Substitutions in a nanobody against a ferredoxin-type protein

The target is a 2Fe-2S ferredoxin-type domain-containing protein from Pseudomonadota, with this sequence: MPPLNIVTFEHNGQTIAVEPGTRLIAAARQAGIFITSDCGGAGECGKCFVTIRDAEAPTPLDLRHVPPDRLVDGARLSCQYIVRRDCSVYIPPGKRRLNRFD

The starting nanobody, numbered sequentially along its chain, is: QVQLVESGGGLVQAGGSLKVSCAASGRTSSTYLMAWFRQAPGKEREFVSGISSNGFAIYADSVKGRFTISRDNTKNTVSLQMDSLKPEDTAVYYCAAISRSGVIVNNYRGVDYWGQGTQVTVSS

In silico complex, binder last:
Amino acid sequence: MPPLNIVTFEHNGQTIAVEPGTRLIAAARQAGIFITSDCGGAGECGKCFVTIRDAEAPTPLDLRHVPPDRLVDGARLSCQYIVRRDCSVYIPPGKRRLNRFD
Amino acid sequence: QVQLVESGGGLVQAGGSLKVSCAASGRTSSTYLMAWFRQAPGKEREFVSGISSNGFAIYADSVKGRFTISRDNTKNTVSLQMDSLKPEDTAVYYCAAISRSGVIVNNYRGVDYWGQGTQVTVSS
């Protein structure tokens, strides 16, 4: 059994266990947090970025879609971010939907 | 199957320190998330601290800065060093193991295996 990673959501303190390789937007969904995304996870709309503590280097899609000042603060596209280690994530209220059908 | 056995509980004065330990036996438990929960009389079991297989630690706000969790994967043990103890820390402390993905770690409903508990009593 592979070791589990934990993802802590700063807005409510919830911590979820996920398998390594889980996309961050999927980890949030498993915790009941529905991050805004218009492109179905393709990384082309730029709407799903969230702030990650000690984030890994930006991908080319992050560079294209995430405002440069937010990249410095650790913003990354949650639909493209692969959880490879334990991390903490801030998702602002405007990026969280009340249910997944919106 | 995993069996968890706690030790190190006891009576201590407020402001004092105590260390509780948990020994895990059974199949490879080095990949589990390990945690401490506690239950005071008349209260629900509450999360205290957790530690990932890689040593990443999380703490409940009420104990942050006073408690330190650690693990030794070669001996399959997890320990909780409790400093600056307060009477409200009085509880039965339970070792817990979480082996499933997709569960909320800091909720007792996500725990797969429980120890029997060890009593910690902090006198004023």

All structures and binding effects here are computer predictions, not measurements.

What happens when asparagine 107 in the nanobody's CDR3 loop is changed to aspartate? The predicted effect is positive. Neither residue holds a steady contact with the target, so the contacts do not explain the gain. Asp107 joins the template, the best design so far, on which each new step builds.

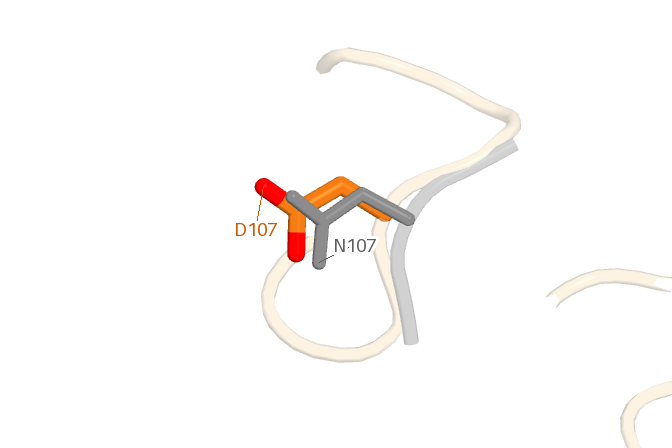
Asparagine 107 to aspartate, with no target residue near enough to draw; in the close-ups, the old side chain is gray, the new one orange and the target's residues blue. In every panel, a dashed line is a polar contact in that particular model; a bond that most other predictions lack is treated as absent in the text.

How does changing phenylalanine 56 to leucine, in CDR2, affect the design? It has a negative predicted effect. Both side chains lie against the target's Ile6 and Asp86, and the binder even adds contacts with Pro3 and Ile6 elsewhere. A broad, flat ring may cover this surface better than a branched chain. Phe56 stays.

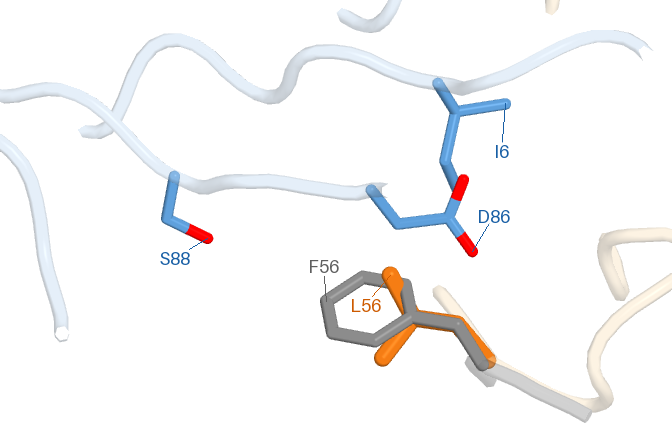
Phenylalanine 56 to leucine, beside target Ile6, Asp86 and Ser88.

What follows from changing isoleucine 104 to proline in CDR3? The predicted effect is positive, and Pro104 enters the template. Isoleucine rests on the target's Ile16 and Ala31, whereas proline only grazes Thr15 and Ile16. Hydrogen bonds from binder Val105 and Asn106 to Thr15 rearrange, and binder Ser52 gains contact with Ile6. Since the side chain itself touches less, the benefit may come from a shift in how the loop sits.

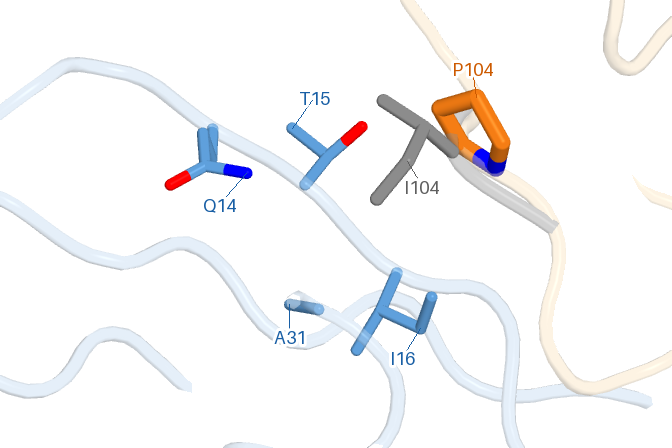
Isoleucine 104 to proline, near target Gln14, Thr15, Ile16 and Ala31.

Does it matter if leucine 33, in CDR1, becomes isoleucine? It does, with a positive predicted effect. Both isomers meet the target's nonpolar patch of Leu4, Ile6 and Ala17, while binder Val105 loses its packing against Thr15. Isoleucine branches closer to the backbone and may fit the patch more snugly, though its partners are unchanged. Ile33 is carried forward.

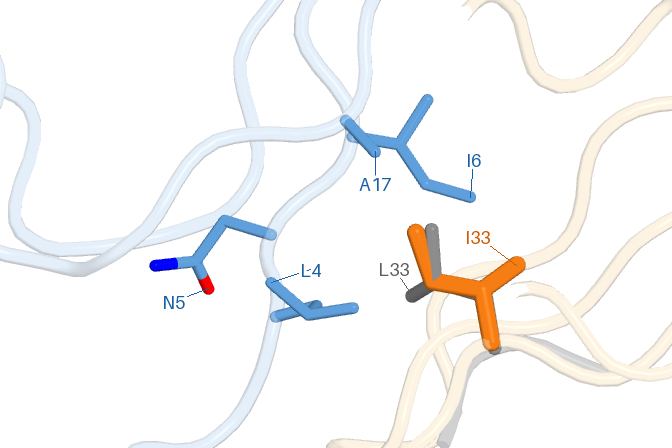
Leucine 33 to isoleucine, facing target Leu4, Asn5, Ile6 and Ala17.

What comes of changing proline 104 to leucine and valine 105 to isoleucine together? The predicted effect is neutral. Leu104 reaches the target's Ile16 and Ala31. Ile105 keeps valine's contacts with Ile6 and Ala17, extends to Thr15 and Ile16, and pairs backbone to backbone with Thr15. Neighbouring Asn106, however, loses packing and a hydrogen bond with Thr15, so gains and losses may cancel. Neither substitution is kept.

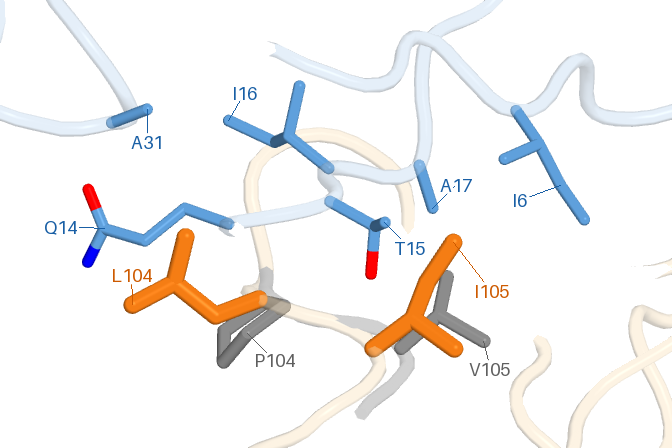
Proline 104 to leucine and valine 105 to isoleucine, among target Ile6, Thr15, Ile16, Ala17 and Ala31.

And what does proline 104 to leucine do alone? The prediction is essentially unchanged. Leucine again reaches the target's Ile16 and Ala31, binder Val105 pairs its backbone with Thr15, and binder Phe56 touches Cys87. In exchange, binder Thr31 lets go of Pro2 and Leu4, and binder Ile58 leaves Ile6. This looks like a trade between parts of the interface, and the template keeps Pro104.

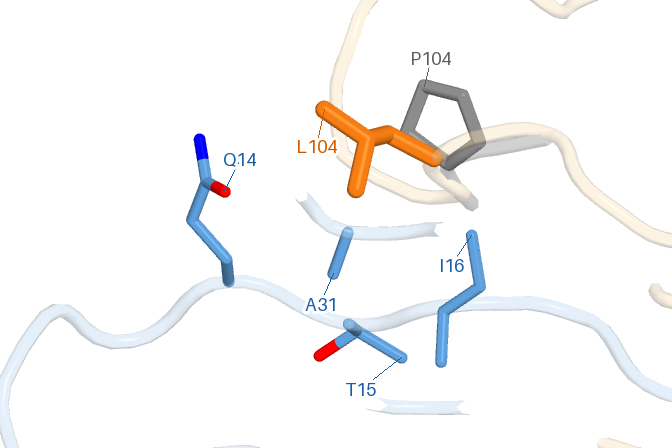
Proline 104 to leucine, near target Gln14, Thr15, Ile16 and Ala31.

How does the design respond to changing asparagine 106 to glutamine in CDR3? The predicted effect is negative. Both amides hydrogen-bond to the target's Gly13 and Thr15, but the bond from this residue's own backbone to Thr15 gives way to one directed at the Thr15 backbone. Binder Val105 also trades contact with Ile6 for Thr15. The extra methylene may nudge the loop out of place, and Asn106 remains.

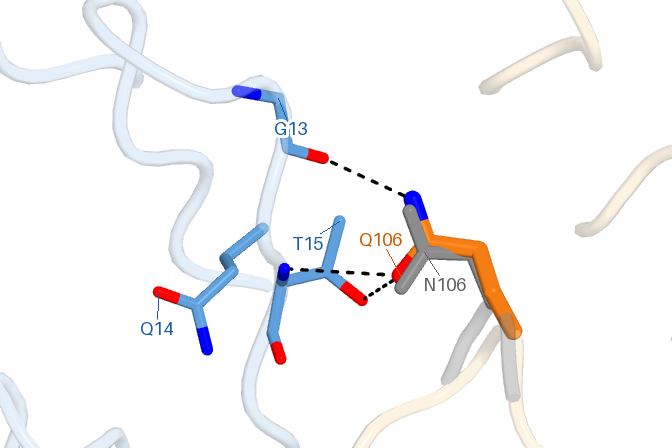
Asparagine 106 to glutamine, beside target Gly13, Gln14 and Thr15.

What if isoleucine 58 in CDR2 becomes valine while proline 104 becomes leucine? Together they have a positive predicted effect, and both enter the template. Ile58 touches the target's Ile6, whereas the smaller Val58 sits against Thr8 and Thr15. Leu104 covers Gln14, Ile16 and Ala31, binder Phe56 spreads onto Thr8 and Cys87, and binder Val105 pairs its backbone with Thr15. Leu104 alone was neutral on the same template, so valine probably makes the difference, by itself or in concert with leucine, perhaps by letting CDR2 settle onto the target's strands.

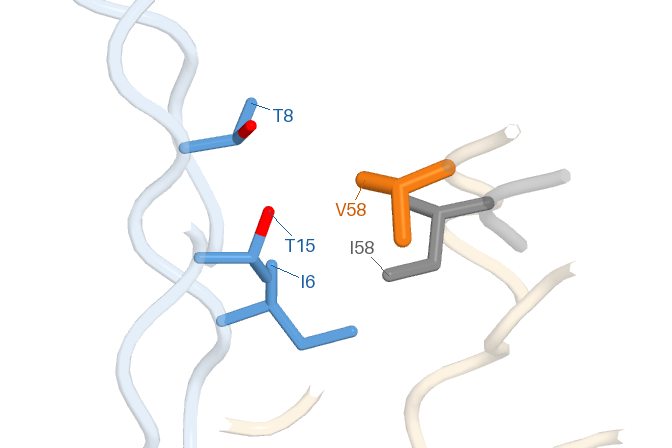
Isoleucine 58 to valine, with target Ile6, Thr8 and Thr15.

What is the result of changing phenylalanine 56 to isoleucine? The effect is predicted to be negative. The ring spans the target's Ile6, Thr8, Asp86 and Cys87, but isoleucine reaches only Ile6 and Asp86, and binder Val58 comes away from Thr8 and Thr15. As with leucine, hydrophobicity alone seems not to replace the ring's breadth. Phe56 is retained.

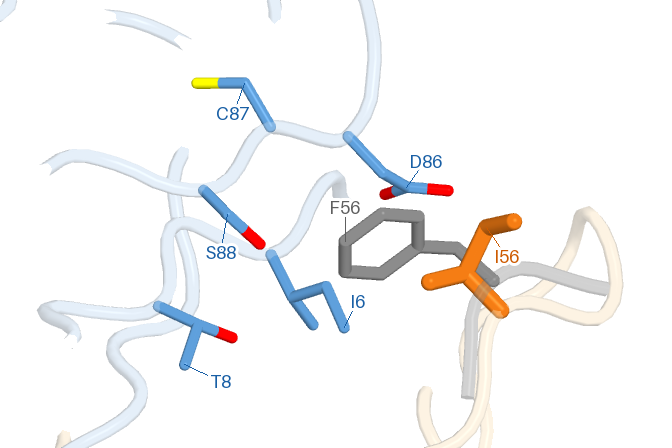
Phenylalanine 56 to isoleucine, with target Ile6, Thr8, Asp86, Cys87 and Ser88.

How does changing isoleucine 33 to tyrosine turn out? The predicted effect is strongly negative. Tyrosine touches the target's Ile6 but gives up Leu4 and Ala17. Binder Ser52 and Phe56 both lose Ile6, and Phe56 also loses Thr8. The ring is probably too bulky for this patch and props CDR2 away from the surface. Ile33 stays.

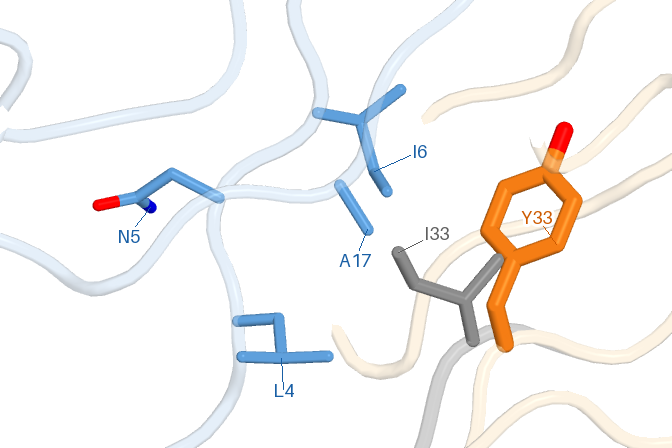
Isoleucine 33 to tyrosine, facing target Leu4, Asn5, Ile6 and Ala17.

What does changing serine 101 to glutamine do in CDR3? Its predicted effect is neutral. Both residues lie against the target's Val18 and Glu19, and the longer amide finds no new hydrogen bond. The position seems to have room for a larger polar side chain without rewarding it, so the template keeps Ser101.

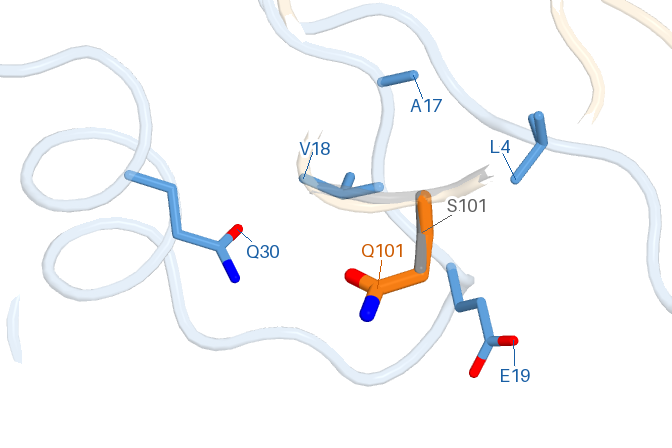
Serine 101 to glutamine, near target Ala17, Val18 and Glu19.

What happens when arginine 100 becomes tyrosine and valine 103 becomes aspartate, both in CDR3? The pair has a large negative predicted effect, and the nanobody is modelled in a different pose. In the template, Arg100 only brushes the target's Leu4 and Ala17, while Val103 bonds backbone to backbone with Ala17. Now Tyr100 lies along the stretch from Arg64 to Pro68, and Asp103 merely skims Lys47. Aspartate favours extended strands less than valine and may upset the pairing, but neither substitution is tested alone. Both are dropped.

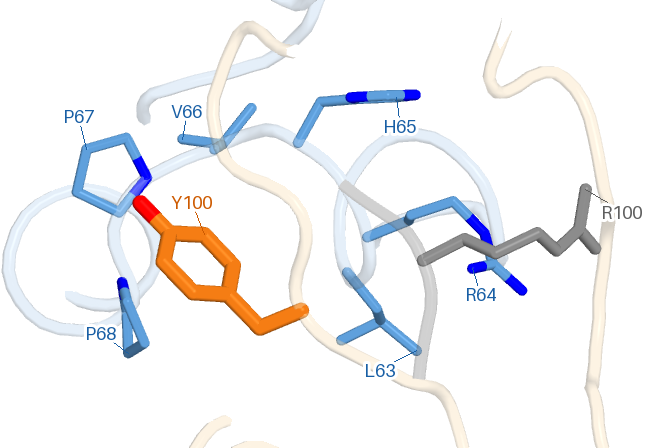
Arginine 100 to tyrosine, with the old binder laid onto the new pose beside target Leu63 to Pro68.

How does the design fare on changing serine 52 to arginine in CDR2? The prediction is strongly negative. Serine touches the target's Ile6 and hydrogen-bonds to Asp86. Arginine keeps Ile6, forms a salt bridge with Asp86 and bonds to the Leu4 backbone. Yet binder Ile33 loses Ala17, and binder Phe56 loses Thr8 and Cys87. Making room for so long a side chain apparently costs more than the charge pairing returns. Ser52 remains.

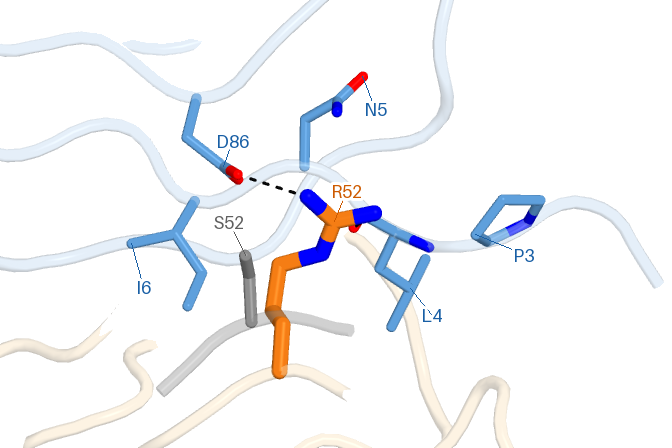
Serine 52 to arginine, among target Leu4, Ile6 and Asp86.

Does changing asparagine 54 to glycine, also in CDR2, make a difference? The predicted effect is negligible. Asparagine sits at the fringe of the target's Asn5 and Asp86, and glycine just brushes Asp86. This side chain seems to contribute little, and the template is unchanged.

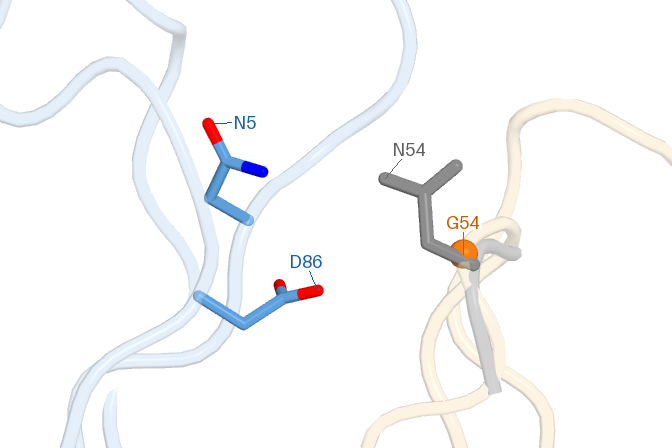
Asparagine 54 to glycine, near target Asn5 and Asp86.

What follows when isoleucine 51 in CDR2 becomes phenylalanine and asparagine 106 becomes tyrosine? The predicted effect is strongly negative, and the complex can no longer be modelled with confidence. In the template, Ile51 has only marginal contact with the target's Ile6, while Asn106 hydrogen-bonds to Gln14 and the Thr15 backbone. Either ring could crowd its surroundings, but with no reliable structure and both changed at once, the cause is unresolved. Neither is adopted.

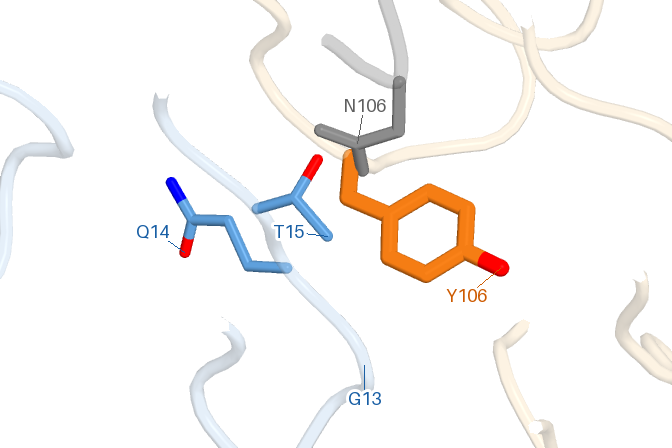
Asparagine 106 to tyrosine, beside target Gly13, Gln14 and Thr15.

What about changing phenylalanine 56 to histidine along with leucine 104 to threonine? A large negative effect is predicted. His56 keeps only the target's Asp86, giving up Ile6, Thr8 and Cys87. Thr104 loses leucine's reach to Ala31 and just grazes Gln14 to Ile16. Both put a smaller, more polar group on a partly nonpolar surface. The loss cannot be divided between them, although the other replacements of Phe56 also hurt. The template stands.

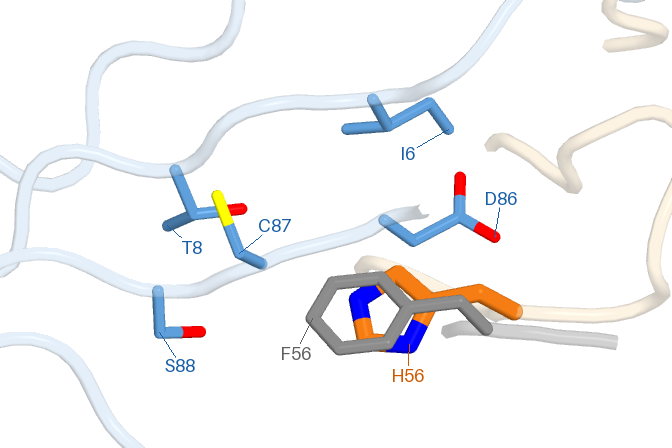
Phenylalanine 56 to histidine, with target Ile6, Thr8, Asp86 and Cys87.

How does changing glycine 102 to tyrosine in CDR3 affect things? The predicted effect is about nil. The backbone hydrogen bond to the target's Ala17 survives, and the ring adds contacts with Val18, Thr22 and Gln30. The backbone seems to do the work here, and the contacts do not explain why the added surface earns nothing. Gly102 stays.

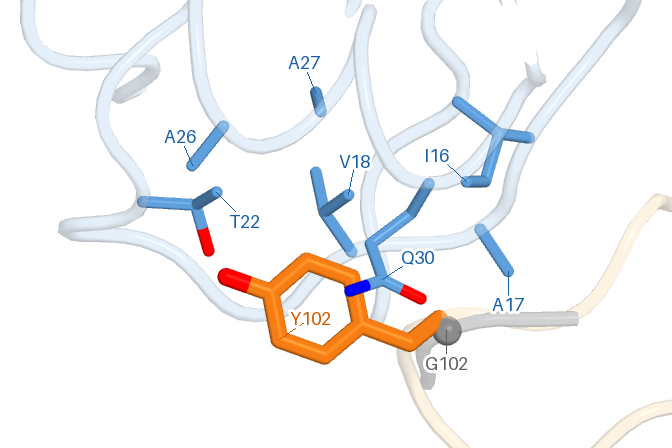
Glycine 102 to tyrosine, near target Ala17, Val18, Thr22 and Gln30.

What results from changing valine 105 to methionine? The predicted effect is negative. Methionine preserves the backbone pairing and packing with the target's Thr15 but swaps Ala17 for Ile6. Binder Phe56 loses Thr8, and binder Asn106 bonds to Gly13 instead of Gln14. A compact, beta-branched residue may suit this strand-like pairing better than a long, flexible one, consistent with isoleucine being tolerated alongside Leu104. Val105 is kept.

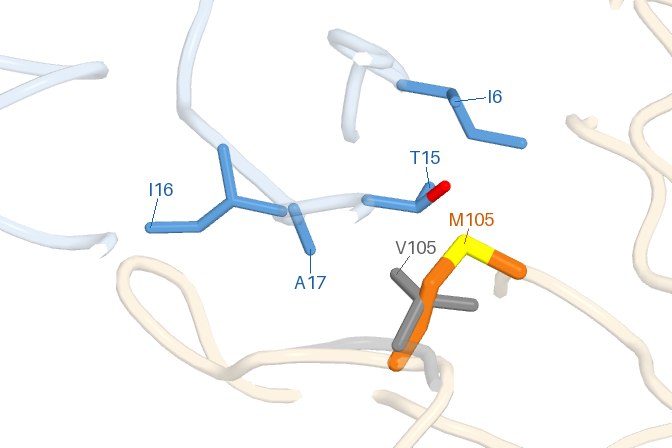
Valine 105 to methionine, among target Ile6, Thr15, Ile16 and Ala17.

The best design overall is the template with Ile33, Val58, Leu104 and Asp107. It is predicted to bind far better than the starting nanobody, and its interface is modelled with confidence. Its sequence is: QVQLVESGGGLVQAGGSLKVSCAASGRTSSTYIMAWFRQAPGKEREFVSGISSNGFAVYADSVKGRFTISRDNTKNTVSLQMDSLKPEDTAVYYCAAISRSGVLVNDYRGVDYWGQGTQVTVSS

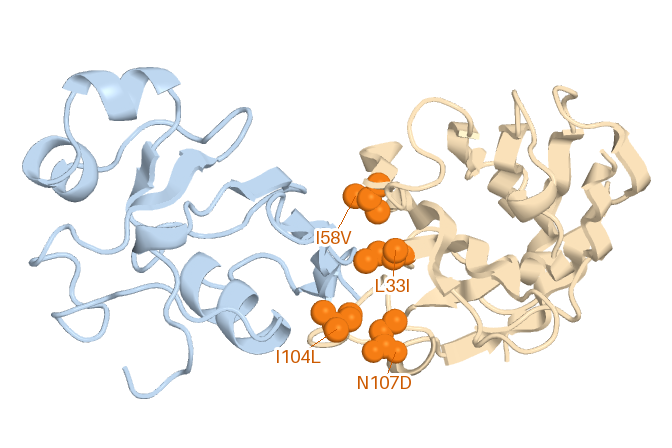
The final complex, with the target pale blue, the binder pale orange and the side chains that differ from the start as orange spheres.

Against this target, the predictions favor a CDR3 that runs along the strand from Gln14 to Val18, with binder residues 102 and 103 bonding backbone to backbone with Ala17, and residue 105 with Thr15. They favor a beta-branched side chain at binder position 105 and the short amide of asparagine at 106. Position 104 accepts proline, or leucine reaching toward the target's helix at Ala31. Aspartate is preferred at 107, for reasons the contacts leave open.

Beside that strand, the predictions favor compact isoleucine at binder position 33 for the target's Leu4, Ile6 and Ala17, and phenylalanine at 56 to span Ile6, Thr8, Asp86 and Cys87. Small residues suit the positions nearby: serine at 52 to hydrogen-bond with Asp86, and valine at 58, in company with Leu104. Binder positions 54, 101 and 102 tolerate the substitutions tried without gaining from them. The predictions argue against bulk at 33 or 52, smaller side chains at 56, and long, flexible ones at 105 or 106, even when these offer new contacts or a salt bridge.